How does a small protein hold on to a surface that is mostly grease? This site, on a polyketide cyclase from Intrasporangiaceae, is largely a helical stretch of nonpolar side chains, joined by a loop leucine and a couple of arginines. Burying such a surface is generally favorable, but nonpolar contacts have little direction, so a binder must also settle into one particular fit.

The target sequence: MVNIVREFDVPCPQDDAVAYLADFANAVEWDPGTVSCVRNGDPSAPALPGATWTNTSKVLGRETQLQYELVTLQPDHVVLHGVNDTADSTDDITVTSLDGGRSRIRYEATITFKGVARFADPLMQLVFKKVADDTVRDMTAALTRVGR

The starting design, a 73-residue minibinder: SLSPEALEKLNKLKEKFKDNPRAQELLDELKEEGLGEEIKFPYDFFKDMDTEAAIFGFIIVAKNILEHRRAQQ

The two are predicted to dock like this:
């Protein structure tokens, strides 16, 4: 199992941050590995629990595709669950309101590889630790734009 | 015993890493222990990587496979 946690502050109100993150198509702006993230069904429909996206990501030079679902949408909490034949992925994002129209993000990524792919866990932990630092930078930049 | 697919992938990694004695030693250990099924998934990452980066990643994964086998004994 790969587990990564990052906590950081952004100059974006809680409700704006939650709405932005709940629309997983926006992951192209804040998730450095995402090549595309396309809403399944009607893209004009609001992003509510049960909404899904086809996500194409690149890891170690290899493209992989997962089906993602928005499983939790609360005023302070967004959870997305992705799945394919090789892995389950959970993006668990808590958004705590701070003074001055700012928020604290707790981003927890959990990736569970299936079968013998689990033997890659220690390598993937190192890879995703580096990706997480880039995610903090890119999510901060994206939410700064949203919070303006 | 190793499947023909697993043996082929181990042999391809032996060629790719031919100039690295540590990688050769670990590949020989995997083969001796019959641990070719465990290398099939990581092989897909390593085959297209630059050789030096692939060696670093391979050593990490191979040690994990061997440690897991030995912990079950």
């Amino acid at each position: 199992m790969v587990n990564i946690v990052r906590e950081f502050d952004v100059p974006c109100p809680q409700d704006d941050a939650v709405a932005y993150l709940a629309d997983f198509a926006n992951a192209v702006e804040w998730d450095p590995g995402t090549v595309s993230c396309v809403r399944n069904g009607d893209p004009s429909a609001p992003a509510l629990p049960g909404a899904t996206w086809t996500n194409t990501s690149k890891v170690l030079g290899r493209e992989t595709q997962l089906q993602y679902e928005l499983v939790t949408l609360q005023p302070d909490h967004v959870v997305l669950h992705g799945v394919n034949d090789t892995a389950d992925s959970t993006d668990d994002i808590t958004v705590t309101s701070l003074d001055g129209g700012r928020s604290r993000i707790r981003y927890e990524a959990t990736i569970t590889f299936k079968g013998v792919a689990r033997f890659a866990d220690p390598l993937m932990q190192l890879v995703f630790k580096k990706v997480a630092d880039d995610t903090v930078r890119d999510m901060t930049a994206a939410l700064t734009r949203v919070g303006r | 015993s190793l499947s023909p697919e697993a043996l082929e992938k181990l042999n391809k990694l032996k060629e790719k890493f031919k100039d690295n004695p540590r990688a050769q030693e670990l590949l020989d250990e995997l083969k001796e222990e019959g641990l070719g099924e465990e290398i099939k998934f990581p092989y897909d990452f390593f085959k297209d990587m630059d050789t030096e980066a692939a060696i670093f990643g391979f050593i990490i994964v191979a040690k994990n496979i061997l440690e897991h086998r030995r912990a079950q004994q």

All structures and effects described here come from computation, not from experiment. Each design is made from the template, meaning the best design so far, and every mutation is in the binder.

## Glutamate 37

E37, in the binder's third helix, only grazes target V116. What does E37->S do? Predicted binding is about the same, and the template stays. The serine makes no lasting target contact, while binder V61 gains a contact with target A120 and binder E38 loses one with target F119. Position 37 seems to contribute little.

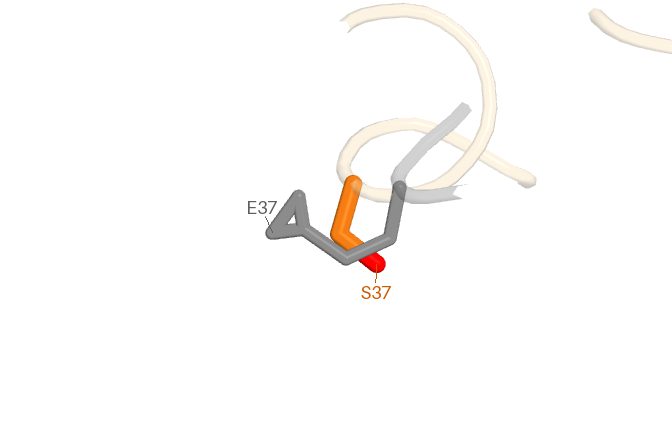
E37->S, with the old side chain gray and the new one orange; target residues, blue in these close-ups, are too distant to appear here. Each close-up shows one of several predicted models, with close polar atoms joined by dashes; a bond that most other predictions lack is treated as absent in the text.

## Phenylalanine 45

In the same helix, F45 rests against target L60. How does F45->M, trading a ring for a flexible chain, fare? Computed binding goes up, and this becomes the template. M45 lies against target A120 instead, and binder V61 also reaches A120. Methionine probably bends into a fit that the rigid ring cannot adopt.

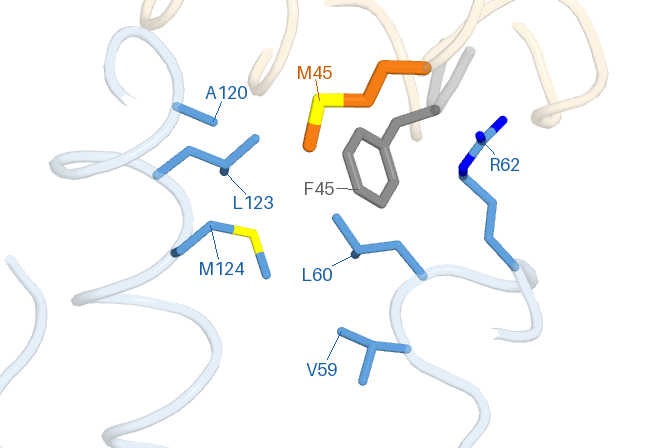
F45->M among target V59, L60, R62, A120, L123 and M124.

## Positions 47, 59 and 67

Binder loop residue K47 sits near the like charge of target R62, while I59 and E67, in the fourth helix, have no stable target contact. What follows from K47->Y, I59->K and E67->R together? The result is a large predicted loss, and the model cannot place the binder reliably. A charge replacing the nonpolar I59 might disturb the fold, but no single mutation can be blamed.

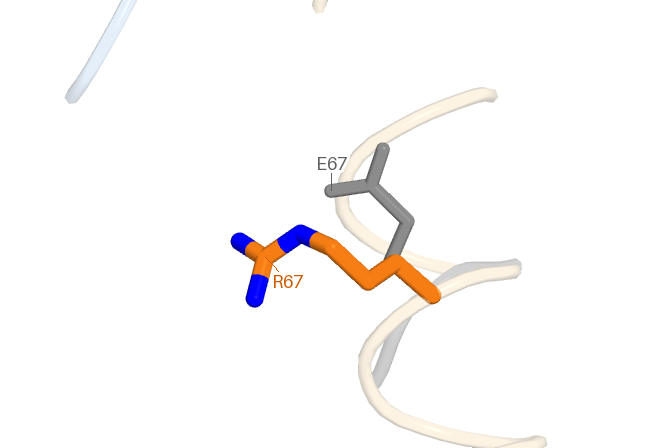
E67->R, overlaid on the template's pose, with no target residue near enough to draw.

## Isoleucine 60

From the fourth helix, I60 presses on target P122 and L123. How does I60->Y suit that spot? By the model, this design is far less likely to bind. No dependable arrangement of the complex emerges, perhaps because tyrosine is too bulky for the space that isoleucine fills.

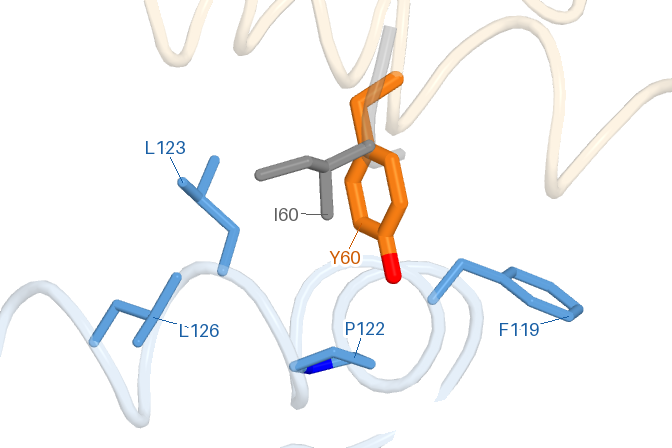
I60->Y beside target F119, P122, L123 and L126.

## Phenylalanine 46

F46, in the third helix, also touches target L123. What is the effect of F46->V? It is predicted to weaken binding and is dropped. Valine makes no sustained target contact, and binder E38 and M45 lose their contacts with target F119 and A120, respectively. The shorter side chain apparently cannot span the gap.

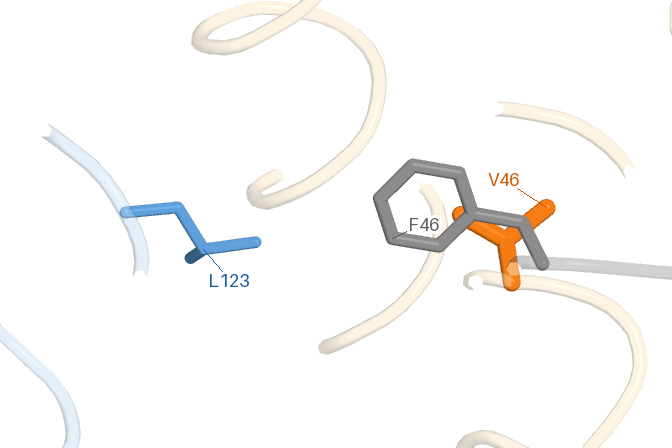
F46->V next to target L123.

## Glutamine at 64

N64, in the fourth helix, hydrogen-bonds to the backbone of target F119 and lies against F119 and P122. What happens with N64->Q, the same amide on a chain one carbon longer? Computed binding falls sharply, and the binder's placement becomes uncertain. The hydrogen bond likely depends on asparagine's exact reach.

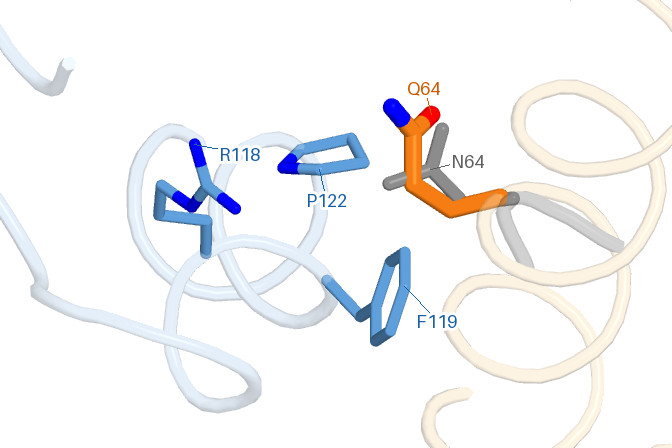
N64->Q with target R118, F119 and P122.

## Tryptophan at 64

The template still has N64, bonded to the target's F119 backbone. What if N64->W puts a broad aromatic surface there? This is predicted to impair binding severely. The model finds no convincing complex, plausibly because the large ring neither fits nor reproduces the hydrogen bond.

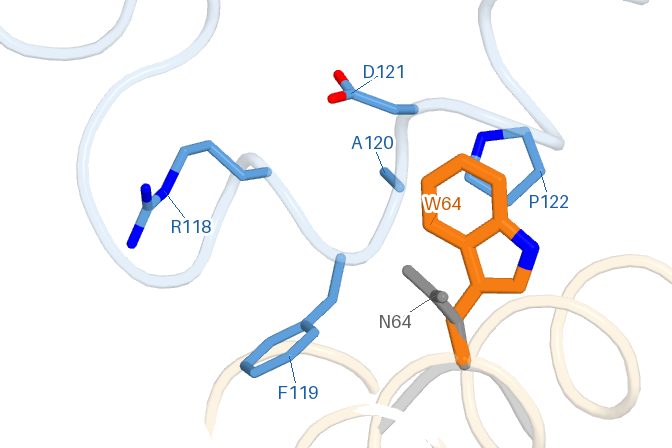
N64->W, overlaid on the template's pose, with target R118, F119, A120, D121 and P122.

## Proline 42

P42 lies within the third helix and has no regular contact with the target. What does P42->A change? It brings a large predicted gain and is carried forward. Alanine has no steady partner on the target either, but binder E38 now touches target V116, while binder F56 leaves target L126. Proline lacks the backbone NH used in helical hydrogen bonds, so alanine may let this helix present its other side chains better.

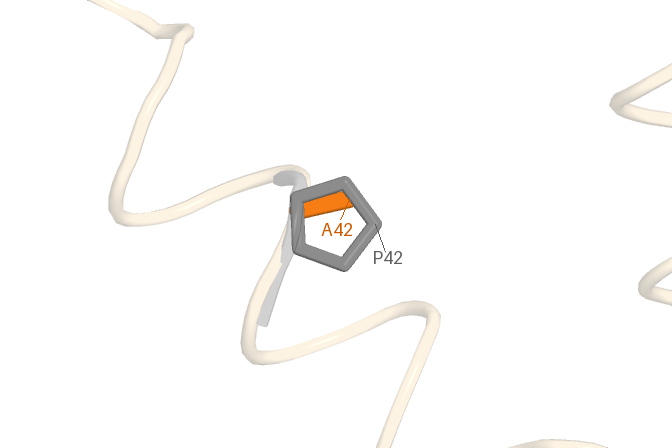
P42->A, with no target residue close enough to show.

## Lysine 47

In this template, loop residue K47 makes no persistent target contact. What does K47->Y do alone? Computed binding hardly moves, so the template keeps its lysine. The tyrosine also stays off the target, and binder M49 loses contact with target L60, apparently at little cost.

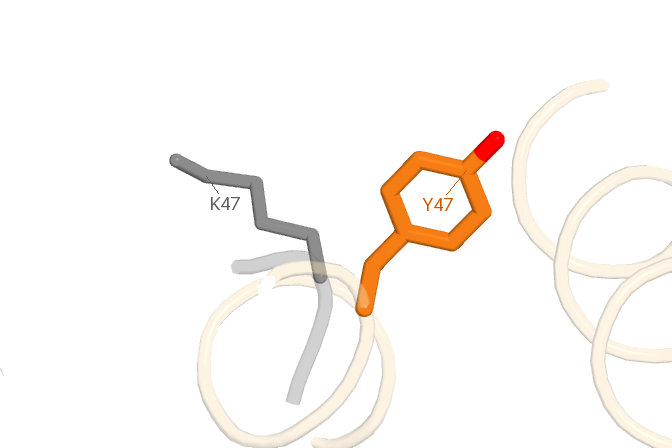
K47->Y, with no target residue within drawing distance.

## Positions 60, 61 and 64

Binder I60 touches target P122 and L123, binder V61 touches target F119, A120 and L123, and binder N64 supplies the hydrogen bond to F119. How do I60->A, V61->I and N64->F work together? The model rates this design much less likely to bind and gives it no trustworthy position. Losing N64 could suffice, judging by earlier designs, though the effects are not separated here.

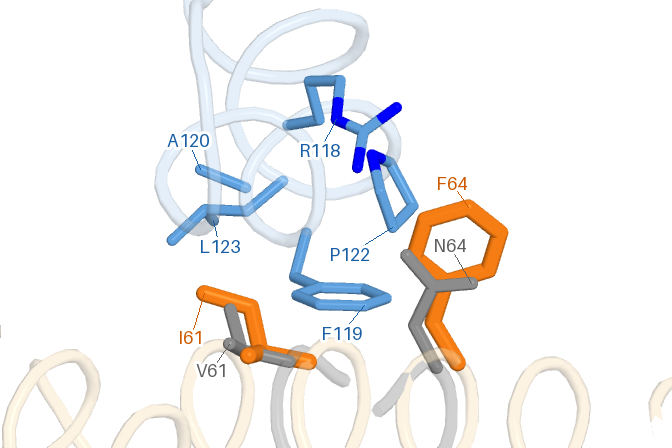
N64->F and V61->I facing target R118, F119, A120, P122 and L123.

## Valine 61

V61 nestles among target F119, A120 and L123. What comes of adding one carbon with V61->I alone? Computed binding goes down, and valine stays. Isoleucine touches the same three residues, and binder F56 regains target L126, so the contacts do not explain the loss. The space may simply be too tight.

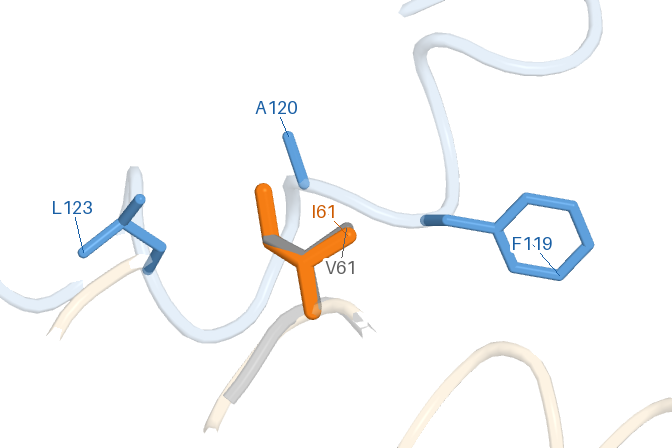
V61->I against target F119, A120 and L123.

## Histidine 68

Farther along the fourth helix, H68 leans on target F119. How does H68->N compare? Predicted binding is essentially unchanged, and the template stands. Asparagine still touches F119, and binder F56 picks up target L126. This contact does not seem to require a ring.

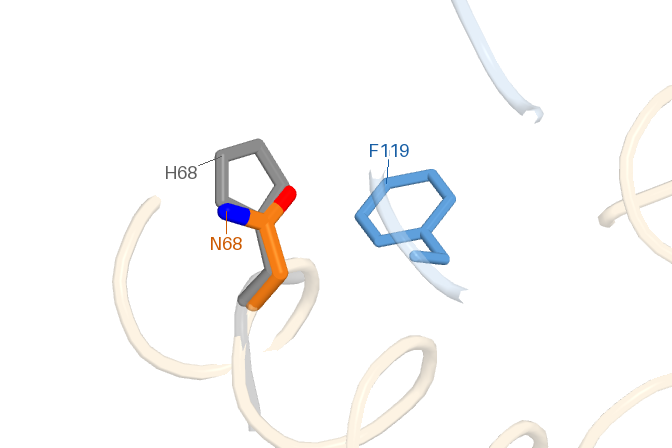
H68->N alongside target F119.

## Methionine at 64

Binder N64 both touches target F119 and P122 and bonds to the F119 backbone. What about N64->M, with its flexible nonpolar chain? It is predicted to weaken binding greatly. Methionine keeps both packing contacts, and binder F56 meets target L126, but the hydrogen bond is gone. That suggests packing alone cannot replace the bond.

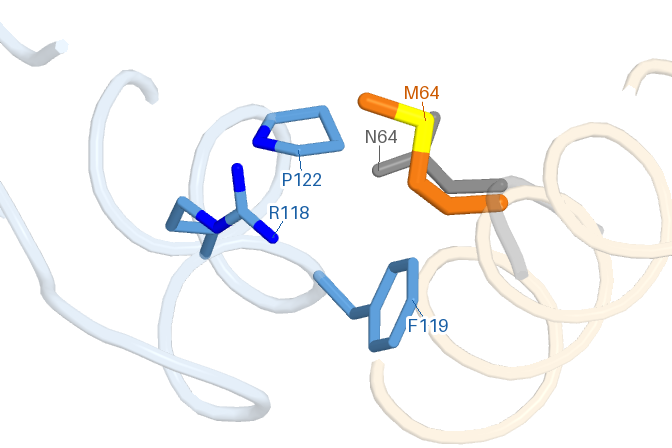
N64->M near target R118, F119 and P122.

## Positions 49, 57 and 60

Binder loop residue M49 touches target L60; in the fourth helix, G57 just brushes target L123, and I60 covers target P122 and L123. Where do M49->W, G57->E and I60->A lead? They give a steep predicted loss, with no well-defined complex. Added bulk, a charge beside leucine and reduced packing are all possible causes.

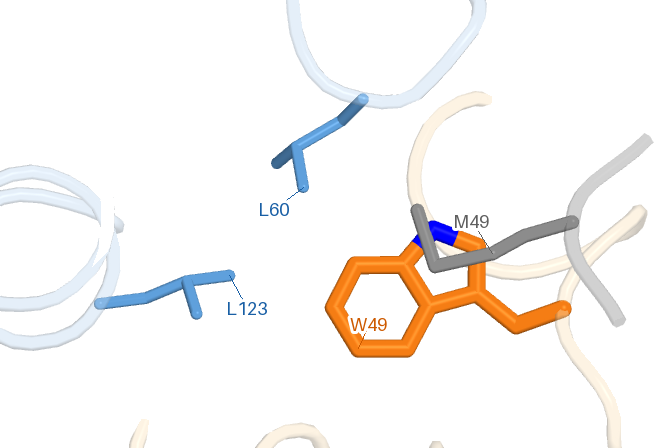
M49->W with target L60 and L123.

## Positions 45, 49 and 64

Binder M45, M49 and N64 meet target A120, L60 and the F119 backbone, respectively. What if M45->E, M49->D and N64->E make all three acidic? The design is far less likely to bind, by the model, and its docking is unresolved. Carboxylates are costly to strip of water, which probably counts against them here, although their individual roles are unknown.

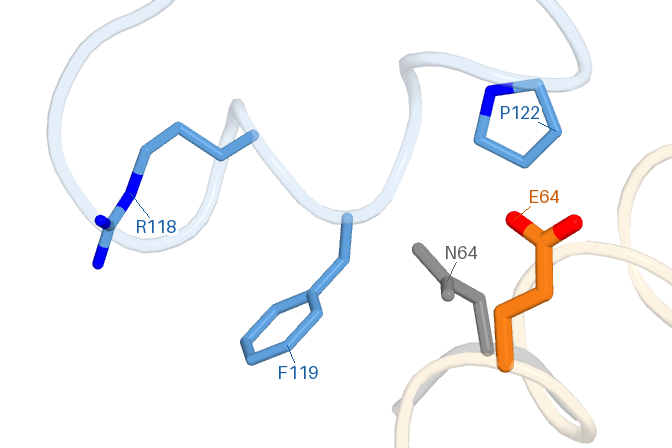
N64->E, overlaid on the template's pose, with target R118, F119 and P122.

## Positions 31, 47 and 63

Binder K31 in the second helix, K47 in the loop and K63 in the fourth helix all lack stable target contacts. What do K31->R, K47->Y and K63->E do together? They are predicted to improve binding, and all three are kept. None of the new side chains engages the target steadily, so the contacts offer no explanation. K47->Y alone changes little, which points to the other two or to the combination.

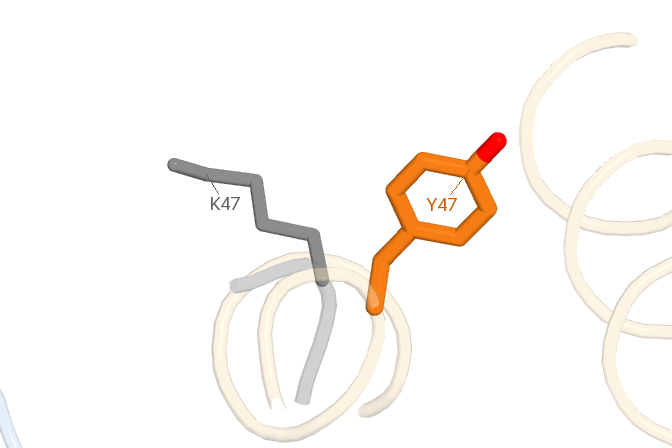
K47->Y, with no target residue near enough to include.

## What the predictions favor

The best design carries K31->R, P42->A, F45->M, K47->Y and K63->E. By the model, it is far more likely to bind than the starting design, and its interface is predicted with confidence.

Its sequence: SLSPEALEKLNKLKEKFKDNPRAQELLDELREEGLGEEIKFAYDMFYDMDTEAAIFGFIIVAENILEHRRAQQ

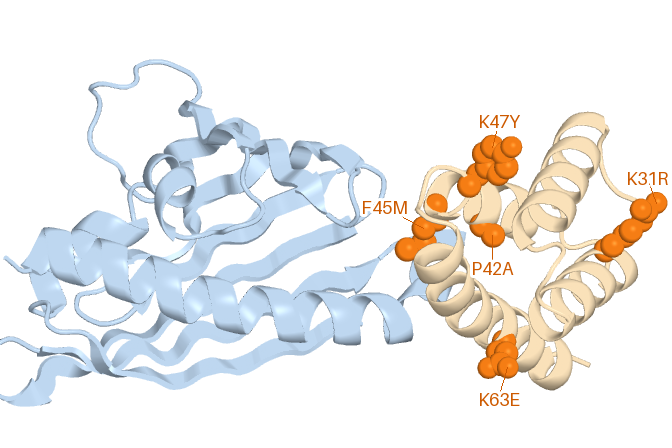
The whole final complex, with the target pale blue, the binder pale orange and side chains that differ from the start as orange spheres.

The predictions favor two binder helices covering the target's nonpolar stretch from V116 to L123, with one precisely placed polar anchor. That anchor is binder N64, bonded to the target's F119 backbone; every design that replaces it suffers a large predicted loss. Beside it, the model prefers closely sized aliphatic side chains: isoleucine over tyrosine at 60, and valine over isoleucine at 61. Binder I65 and H68 add cover for target F119, and position 68 also accepts asparagine.

In the binder's third helix, the predictions favor flexible methionine at 45 against target A120, phenylalanine's reach at 46 toward target L123, and alanine over proline at 42. Binder E38 and F41 cover the region around target V116, while binder D44 and M45 make backbone hydrogen bonds with target R62.

The model argues against crowding positions 60 and 61, shortening 46 and, less certainly, putting acidic groups against the nonpolar patch. Positions outside the interface deserve attention too, since predicted gains also come from residues with no steady hold on the target.